Target: Toxin, from Cyanobacteriota (possibly one domain of it): MNHFRISKLAEKDLEDIWIYLGQQNEILADQKIAQIFDKFPMLAQFPNMGTKRDELQTGIRSFPVKPYIIFYIQDSASLEIVRIFHQSRDIESQFLNDDM

Starting binder, a nanobody, with both chains numbered sequentially: QVQLVESGGGLVQAGGSLRLSCAASGNIRNIAILGWYRQTPGSQRELVATISATGGNWAGNTNYVDSVKGRFTISGDNAKNTVYLQMSSLKPEDTAVYYCNLLRYRRGNFEVYDYWGQGTQVTVSS

Predicted structure:
């Protein structure tokens, strides 16, 4: 059984990515979203595939789907997709903002 | 509603081949991920392979777990709305019930729908 869920922030991240890309090409936007989405079953099955990013948030890992990066946490028997950011973004500031 | 029907399982000798089919009925106009999973008694279902579709076109990305890379191929037939798992060089450890799974993603109103078939038995004898 796939044991993953998508956080509300990650859902918004996916929608924002589609809107941005879809202004240029809706077909390519759908294809990029599918590329990101199709990694979730693999990450749920093999959560150690991604790189540890504890410097951003305890327990978080990242996995690239260029030019985007999936950020996720394994919680016991389930995996949560936390955020999806463009690689050019100031990623550290995005996680530090949650301290406020 | 989406219904998934697996077929193509059976008994085969080690080194042999089988092609599994997962026929989907219903509307898959959105982004979709079809996965093949397998399960042996007393174990959890394990992912085997995935294929994605956009707009009903199964020409998307494929992913395979390491244990089947180079032996299994996942592909789709848009006209039949069917996804296949071509299994070659079969080993006794491939013996399992194989299930297909469909995840649909609807953009604009983010919802993920999770559908499972009833399974098809694959038995690989020595």
């Amino acid at each position: 059984m796939n044991h993953f869920r998508i956080s509300k922030l990650a859902e918004k991240d996916l929608e924002d990515i589609w809107i941005y890309l879809g202004q240029q090409n809706e077909i390519l936007a759908d294809q990029k979203i599918a590329q990101i989405f199709d990694k979730f079953p693999m990450l749920a099955q093999f959560p150690n595939m991604g790189t540890k990013r504890d410097e951003l948030q305890t327990g978080i890992r990242s996995f690239p789907v260029k030019p985007y990066i999936i950020f996720y946490i394994q919680d016991s028997a389930s995996l949560e997709i936390v955020r999806i950011f463009h690689q050019s973004r100031d990623i550290e500031s995005q996680f530090l903002n949650d301290d406020m | 509603q989406v219904q998934l029907v697996e077929s193509g399982g059976g008994l085969v000798q080690a080194g042999g081949s089988l092609r599994l089919s997962c026929a989907a009925s219903g509307n898959i106009r959105n982004i979709a991920i079809l996965g093949w999973y397998r399960q042996t008694p007393g174990s959890q279902r394990e992912l085997v392979a995935t294929i994605s579709a956009t707009g009903g076109n199964w020409a998307g990305n494929t992913n395979y777990v390491d244990s089947v890379k180079g032996r299994f191929t996942i592909s789709g037939d848009n006209a039949k709305n069917t996804v296949y798992l071509q299994m070659s060089s079969l080993k006794p450890e491939d013996t399992a019930v194989y299930y297909c799974n469909l995840l649909r993603y609807r953009r604009g109103n983010f919802e993920v729908y999770d559908y499972w078939g009833q399974g098809t038995q694959v038995t690989v004898s020595s």

Everything below, structures and outcomes alike, is computed by models, and none of it has been measured in an experiment.

## F110Y

The interface with the target after F110Y is predicted to be about as stable as before, so the best design so far stays as it is. Residue 110 sits in the binder's CDR3, where Phe110 packs against the target's Ile6, Glu11 and Leu14. Tyr110 gives up those contacts and turns to the target's Glu15, packing on it and hydrogen-bonding to it. The binder's Tyr105 also picks up Leu14. A likely reading is that the polar contact gained roughly pays for the greasy contact lost.

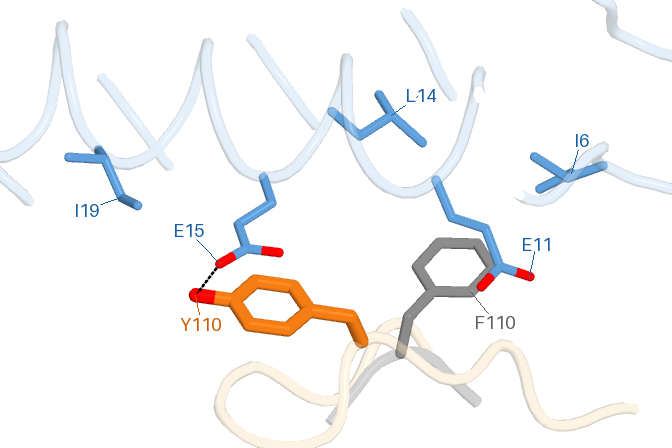
F110Y close-up, with the old side chain in gray, the new one in orange and the target's Ile6, Glu11, Leu14, Glu15 and Ile19 in blue. Each close-up shows one of several predicted models, with close polar atoms joined by dashes; the text goes by what most predictions agree on, which may be fewer bonds.

## T54V

The binder is altered by T54V in CDR2, and its predicted grip on the target is kept about as it was. This mutant isn't carried forward. Thr54 packs on the target's Asp30. Val54 still does, and reaches the neighboring Gln31 as well. The two side chains are close in size, so the swap of a hydroxyl for a methyl probably matters little here.

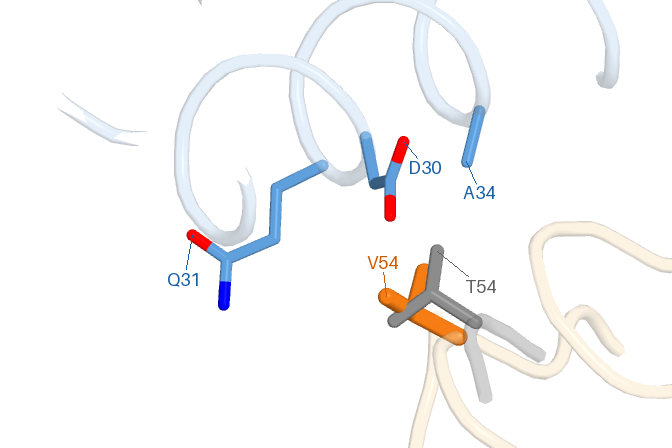
T54V close-up, with the target's Asp30, Gln31 and Ala34.

## N101I

Engineered into the best design so far, the N101I mutation is predicted to loosen binding to the target, so it is dropped. Asn101, in CDR3, makes only slight contact with the target's Asn2. Ile101 packs on the target's Met1 instead. That looks like a gain on paper, and the contacts don't explain the loss. Extra greasy contact at the edge of an interface is no guarantee of a better prediction.

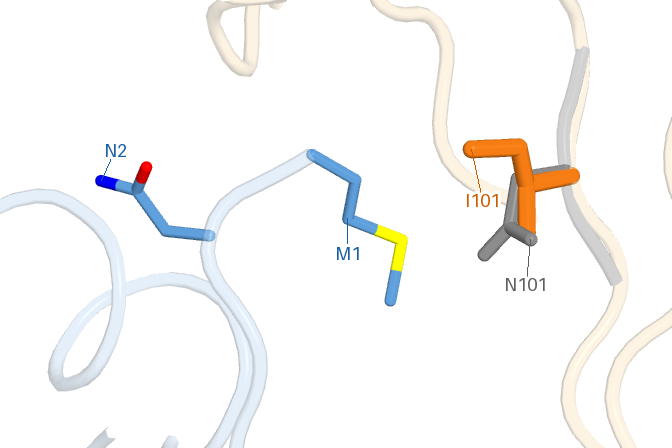
N101I close-up, with the target's Met1 and Asn2.

## F110W

The F110W variant's grip on the target is predicted to be tighter than before, and it becomes the best design so far. Where Phe110 packs on the target's Ile6, Glu11 and Leu14, Trp110 keeps Ile6 and Leu14, lets go of Glu11, and adds Ile33 and Phe37. There are costs: the binder's Tyr105 loses Phe37, and its Arg107 loses a salt bridge with Asp30. At the edges, Gln44 and Arg45 now pack on Met1, and Thr54 on Gln31. The larger aromatic ring probably helps by covering more of the target's greasy surface.

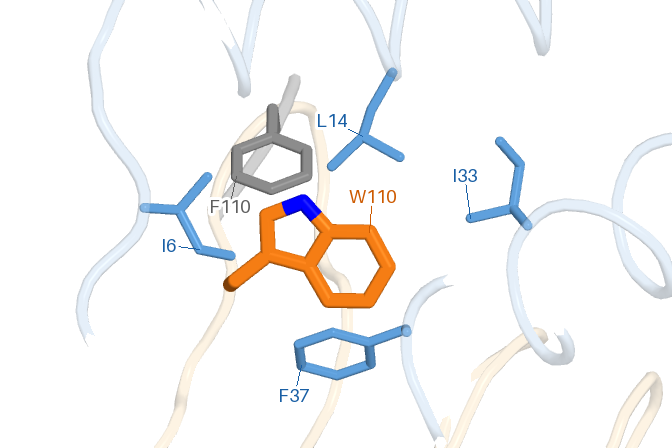
F110W close-up, with the old binder laid onto the new pose and the target's Ile6, Leu14, Ile33 and Phe37.

## T54V, now alongside Trp110

The interface with the target after T54V is plausibly less stable this time, going by the prediction, and the best design so far keeps Thr54. Thr54 and Val54 pack on the same target residues, Asp30 and Gln31, so the site itself gives no reason. Elsewhere the picture is mixed. Arg107 regains its salt bridge with Asp30, Tyr105 regains Phe37 and Trp110 adds Glu15, but Trp110 loses Ile6, Leu103 loses Phe37 and Tyr113 loses His3. The contacts don't settle it. What the pair of T54V trials does show is that a mutation's predicted effect can depend on the rest of the binder.

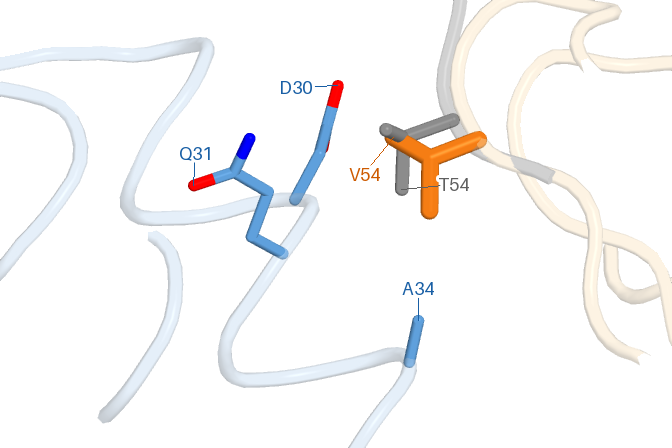
T54V close-up in the Trp110 design, with the target's Asp30, Gln31 and Ala34.

## I31D

The binder is altered by I31D in CDR1, and its predicted grip on the target is kept about as it was. The best design so far doesn't change. Ile31 packs on the target's Asp30, Ile33 and Ala34, while Asp31 has no lasting contact with the target at all. An acidic side chain has little to gain beside the acidic Asp30. Other changes may compensate: Arg107 recovers its salt bridge with Asp30, Tyr105 packs on Phe37, and Trp110 hydrogen-bonds to the backbone of Glu11. Against that, Asn61 loses its hydrogen bond to Asp38, and Leu103 loses Phe37.

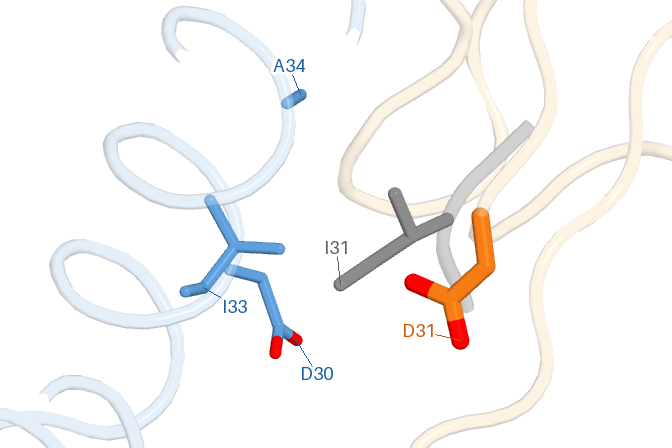
I31D close-up, with the target's Asp30, Ile33 and Ala34.

## L103Y

Engineered into the best design so far, the L103Y mutation is predicted to loosen binding to the target, and Leu103 stays. This CDR3 residue packs on the target's Phe4 and Phe37, and Tyr103 holds on to both. Arg107 even gains a salt bridge with the target's Glu26. The visible cost is that Trp110 no longer packs on Ile6. Perhaps the bulkier Tyr crowds its surroundings, but the contacts give only a weak hint of that.

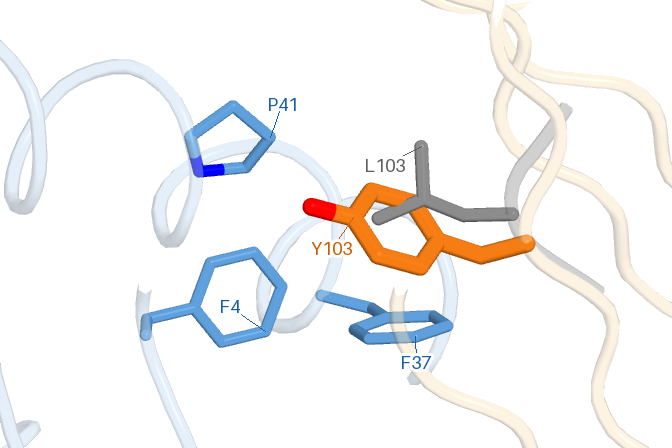
L103Y close-up, with the target's Phe4, Phe37 and Pro41.

## I33L

The I33L variant's grip on the target is predicted to be looser than before, so the best design so far keeps Ile33. This CDR1 residue packs on the target's Phe37 and Asp38. Leu33 keeps both and adds Pro41, but contacts fall away around it: Thr54 with Gln31, Asn63 with Met42, and Val112 with Phe4. Ile and Leu are equally greasy and differ only in branching, so shape is the likelier problem.

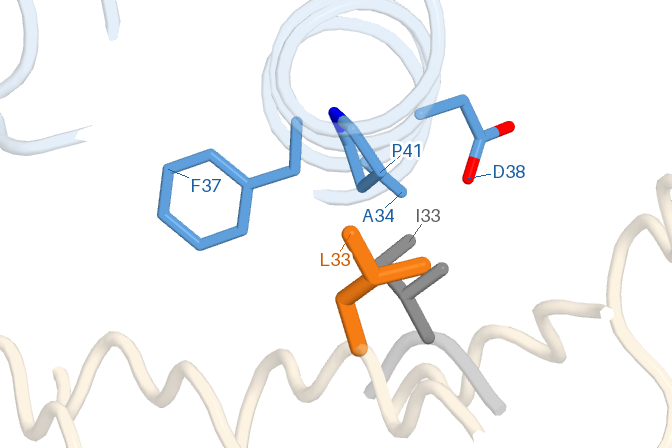
I33L close-up, with the target's Ala34, Phe37, Asp38 and Pro41.

## I33N

The interface with the target after I33N is plausibly less stable, again by prediction, and this mutant is set aside too. Asn33 gains a hydrogen bond to the target's Asp38 and still packs on it, but it loses Phe37. Its neighbor Ile31 lets go of Asp30, Ile33 and Ala34. Ala32, Leu103 and Tyr105 pick up some packing on Phe37 or Pro41. The likely lesson is that a polar side chain is a poor replacement for a greasy one facing Phe37, even when it finds a hydrogen bond.

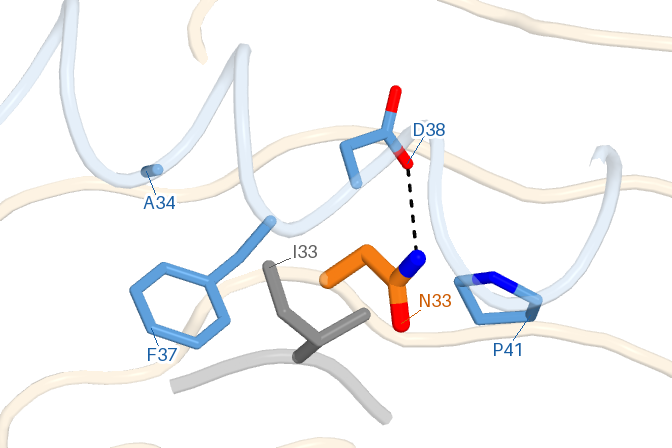
I33N close-up, with the target's Ala34, Phe37, Asp38 and Pro41.

## S52I

The binder is altered by S52I in CDR2, and its predicted grip on the target is loosened by a wide margin. The best design so far keeps Ser52. Ser52 only grazes the target's Ala34 and Asp38, whereas Ile52 packs on both and on Gln35. Yet Leu47 loses Gln45, and Gln44 and Arg45 lose Met1, despite a new hydrogen bond from Thr50 to Asp38. A plausible reading is that there is little room here, and the bigger side chain wins its own contacts at its neighbors' expense.

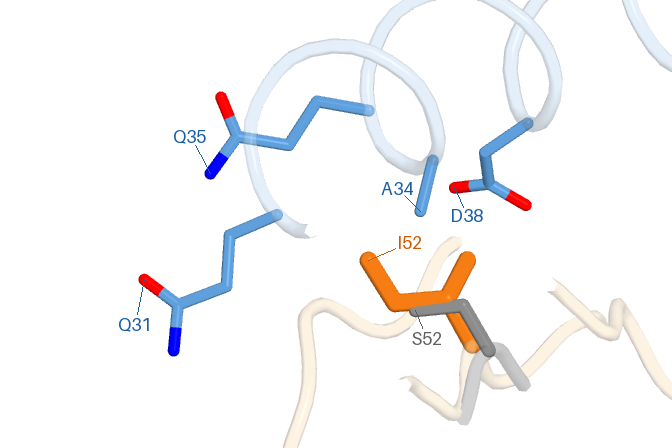
S52I close-up, with the target's Gln31, Ala34, Gln35 and Asp38.

## I31N

Engineered into the best design so far, the I31N mutation is predicted to preserve binding to the target, without improving it, so Ile31 stays. As with Asp at this position, Asn31 loses the packing on the target's Asp30, Ile33 and Ala34 and finds no lasting contact. Trp110 also loses Ile6, while Leu103 trades Phe37 for Pro41. Tyr105 gains Phe37, and the backbone of Gly108 hydrogen-bonds to Glu15. Those gains may offset the losses.

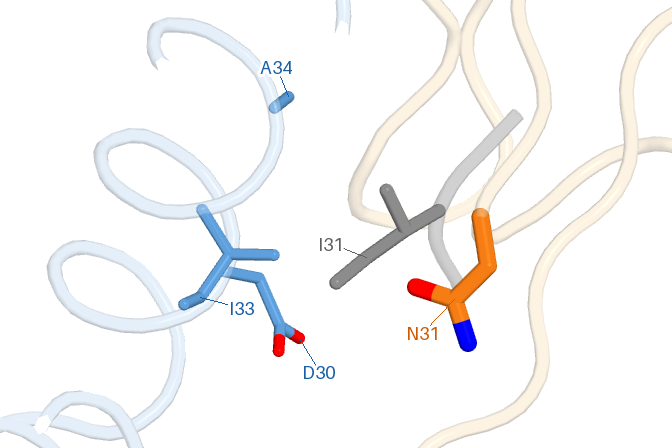
I31N close-up, with the target's Asp30, Ile33 and Ala34.

## T54N

The T54N variant's grip on the target is predicted to be far looser than before, and the best design so far keeps Thr54. Thr54 packs on the target's Asp30 and Gln31. Asn54 keeps only a faint touch on Asp30. Trp110 loses Ile6 and Leu103 loses Phe37, though Trp110 gains Glu15 and Tyr105 gains Phe37. Asn lacks the methyl group of Thr, which may be part of the reason, but the size of the drop is more than these contacts explain.

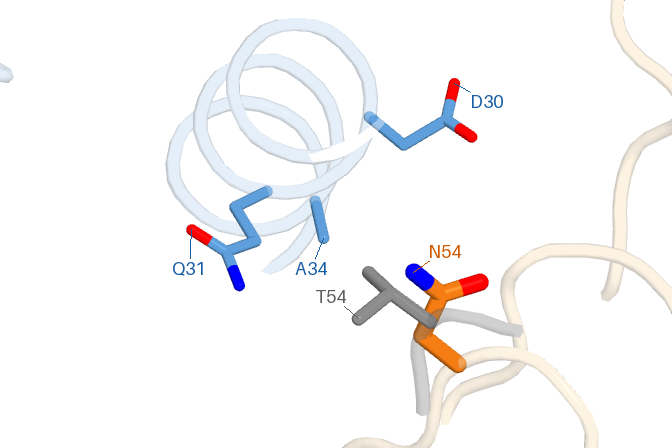
T54N close-up, with the target's Asp30, Gln31 and Ala34.

## G108P

The interface with the target after G108P is plausibly more stable, according to the prediction, and this mutant becomes the best design so far. Gly108, in CDR3, has no lasting contact with the target, while Pro108 packs on Glu15. Next to it, Arg107 forms a salt bridge with the same Glu15, and both Ile31 and Tyr105 pack on Phe37. Gln44 and Arg45 lose Met1, and Thr54 loses Gln31. Proline is much more rigid than glycine, so it may help by steadying the loop.

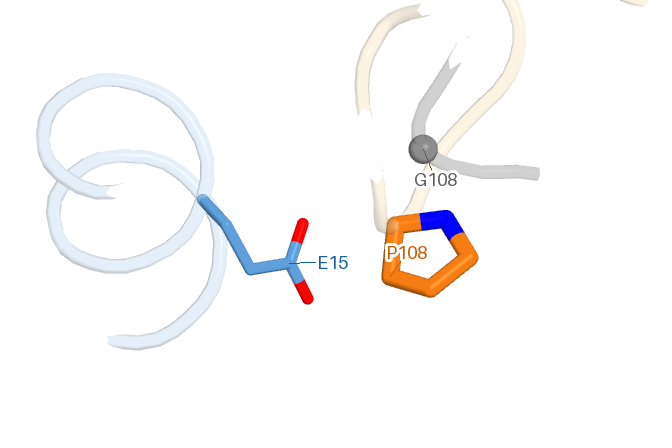
G108P close-up, with the target's Glu15.

## Y105P

The binder is altered by Y105P, also in CDR3, and its predicted grip on the target is tightened. It takes over as the best design so far. Tyr105 packs on the target's Ile6 and Phe37, and the smaller Pro105 keeps only Phe37. Nearby, Val112 gains Phe37 and Thr54 regains Gln31, while Ile31 loses Phe37. One possible reason is that a compact side chain leaves its neighbors more room around Phe37.

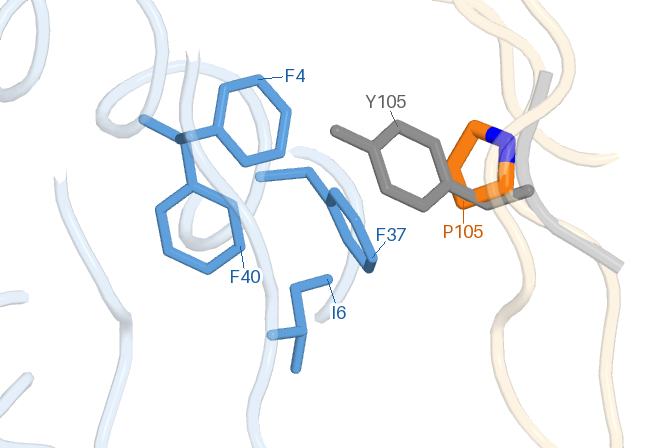
Y105P close-up, with the target's Phe4, Ile6, Phe37 and Phe40.

## P105W

Engineered into the best design so far, the P105W mutation is predicted to loosen binding to the target, so Pro105 stays. Trp105 packs on Phe4 as well as Phe37, and Ile31 regains Phe37. However, Val112 loses Phe37, and the hydrogen bond to the target's Asp38 passes from Asn63 to Asn61. The large ring probably crowds the other residues that share Phe37.

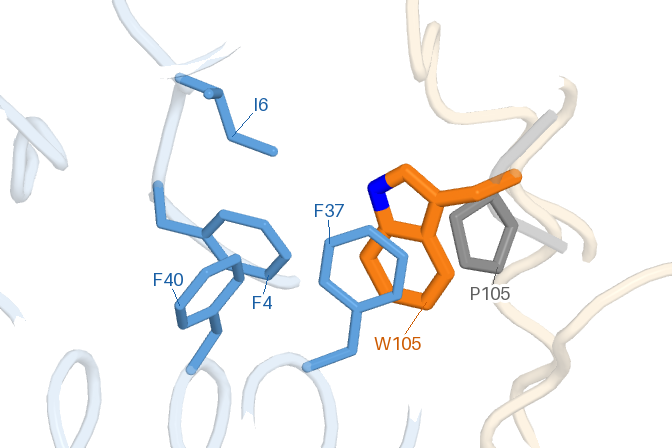
P105W close-up, with the target's Phe4, Ile6, Phe37 and Phe40.

## P108F

The P108F variant's grip on the target is predicted to be looser than before, and the best design so far keeps Pro108. Phe108 leaves the target's Glu15 and packs on Trp18. Arg107 gives up its salt bridge with Glu15 and forms others with Glu26 and Asp30. Neither the ring contact nor the extra charge pairing rescues the prediction. Losing the rigidity of proline may matter, though the contacts can't show it.

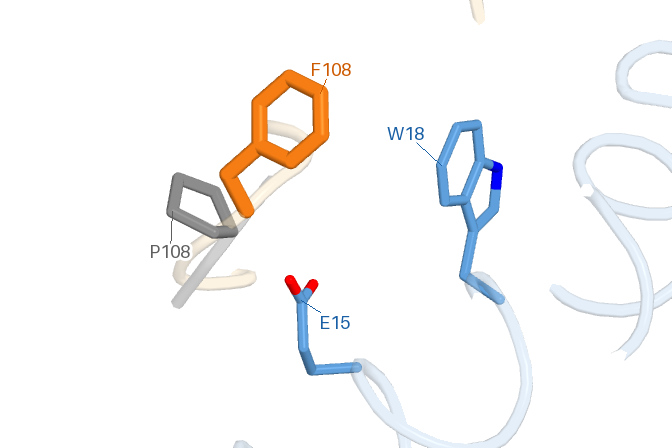
P108F close-up, with the target's Glu15 and Trp18.

## T50H

The interface with the target after T50H is plausibly less stable, as predicted, and this mutant is dropped. Thr50, in CDR2, lightly touches the target's Asp38 and Pro41. His50 packs on Asp38 and hydrogen-bonds to its backbone. But Asn63 loses its hydrogen bonds to that same Asp38, and Leu47 loses Gln45. The larger side chain seems to replace good contacts rather than add to them.

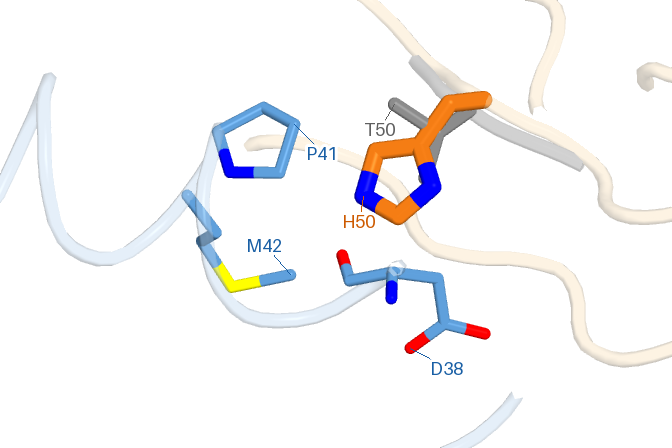
T50H close-up, with the target's Asp38, Pro41 and Met42.

## S52N

The binder is altered by S52N, and its predicted grip on the target is loosened, so the best design so far keeps Ser52. Asn52 brushes the target's Gln31, Ala34, Gln35 and Asp38 without settling firmly on any of them. Thr54 swaps Gln31 for Ala34, and Asn63 loses its hydrogen bond to the backbone of Asp38. As with Ile, a larger side chain at this spot probably disturbs its neighbors.

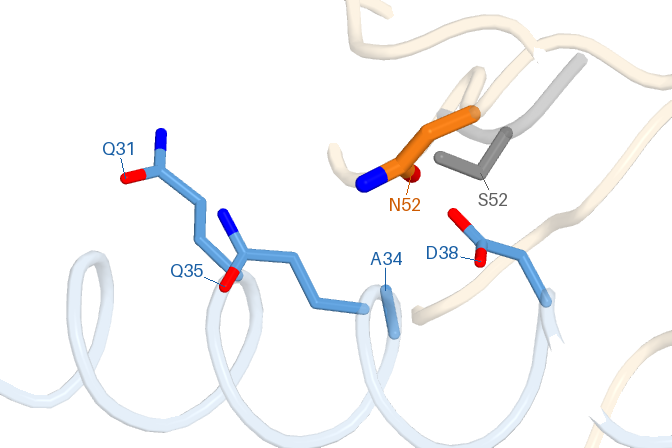
S52N close-up, with the target's Gln31, Ala34, Gln35 and Asp38.

## The design that comes out on top

The overall best is the design carrying F110W, G108P and Y105P, predicted to be far better than the starting binder, with a confident modelled interface: QVQLVESGGGLVQAGGSLRLSCAASGNIRNIAILGWYRQTPGSQRELVATISATGGNWAGNTNYVDSVKGRFTISGDNAKNTVYLQMSSLKPEDTAVYYCNLLRPRRPNWEVYDYWGQGTQVTVSS

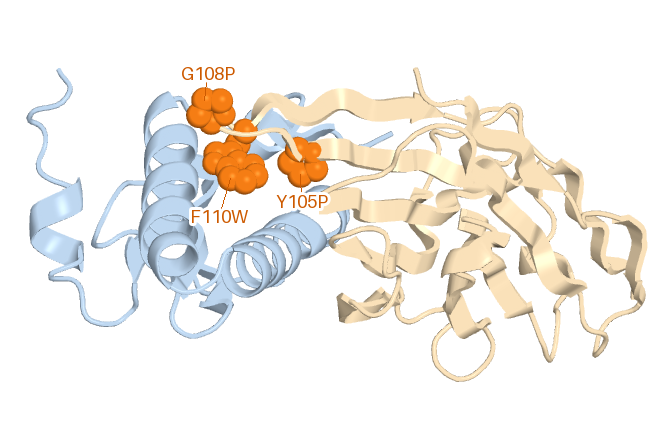
The whole final complex, with the target in pale blue, the binder in pale orange and the side chains that differ from the start as orange spheres.

## What this target wants from a binder

The predictions favor a broad aromatic side chain at binder position 110, over the target's greasy patch. In the final model, Trp110 packs on Leu14, Glu15, Trp18, Ile33 and Phe37 and hydrogen-bonds to Glu15. Tyr is only a match for Phe there. Nearby, proline does best at 105 and 108, while a large aromatic ring at either one is predicted to hurt.

Position 33 wants Ile, facing Phe37 and Asp38, since both Leu and Asn do worse. Leu103 is favored over Tyr, the only alternative tried. Position 31 is more forgiving: Asp and Asn both hold level despite losing their contacts.

In CDR2, keep side chains small. Ser52 beats Ile and Asn, and Thr50 beats His. Thr54 is the safest choice at its position, with Asn much worse and Val level or worse depending on the rest of the binder.

Arg107 pairs with the target's acidic Glu15, and Asn63 hydrogen-bonds to Asp38 and Lys39. Leu47 covers Pro41, Met42 and Gln45. None of these is mutated here, so their importance is inferred from contacts alone.

Above all, avoid judging a mutation by its own new contacts. Several mutants gain some and are still predicted to bind worse, often as neighboring residues lose theirs.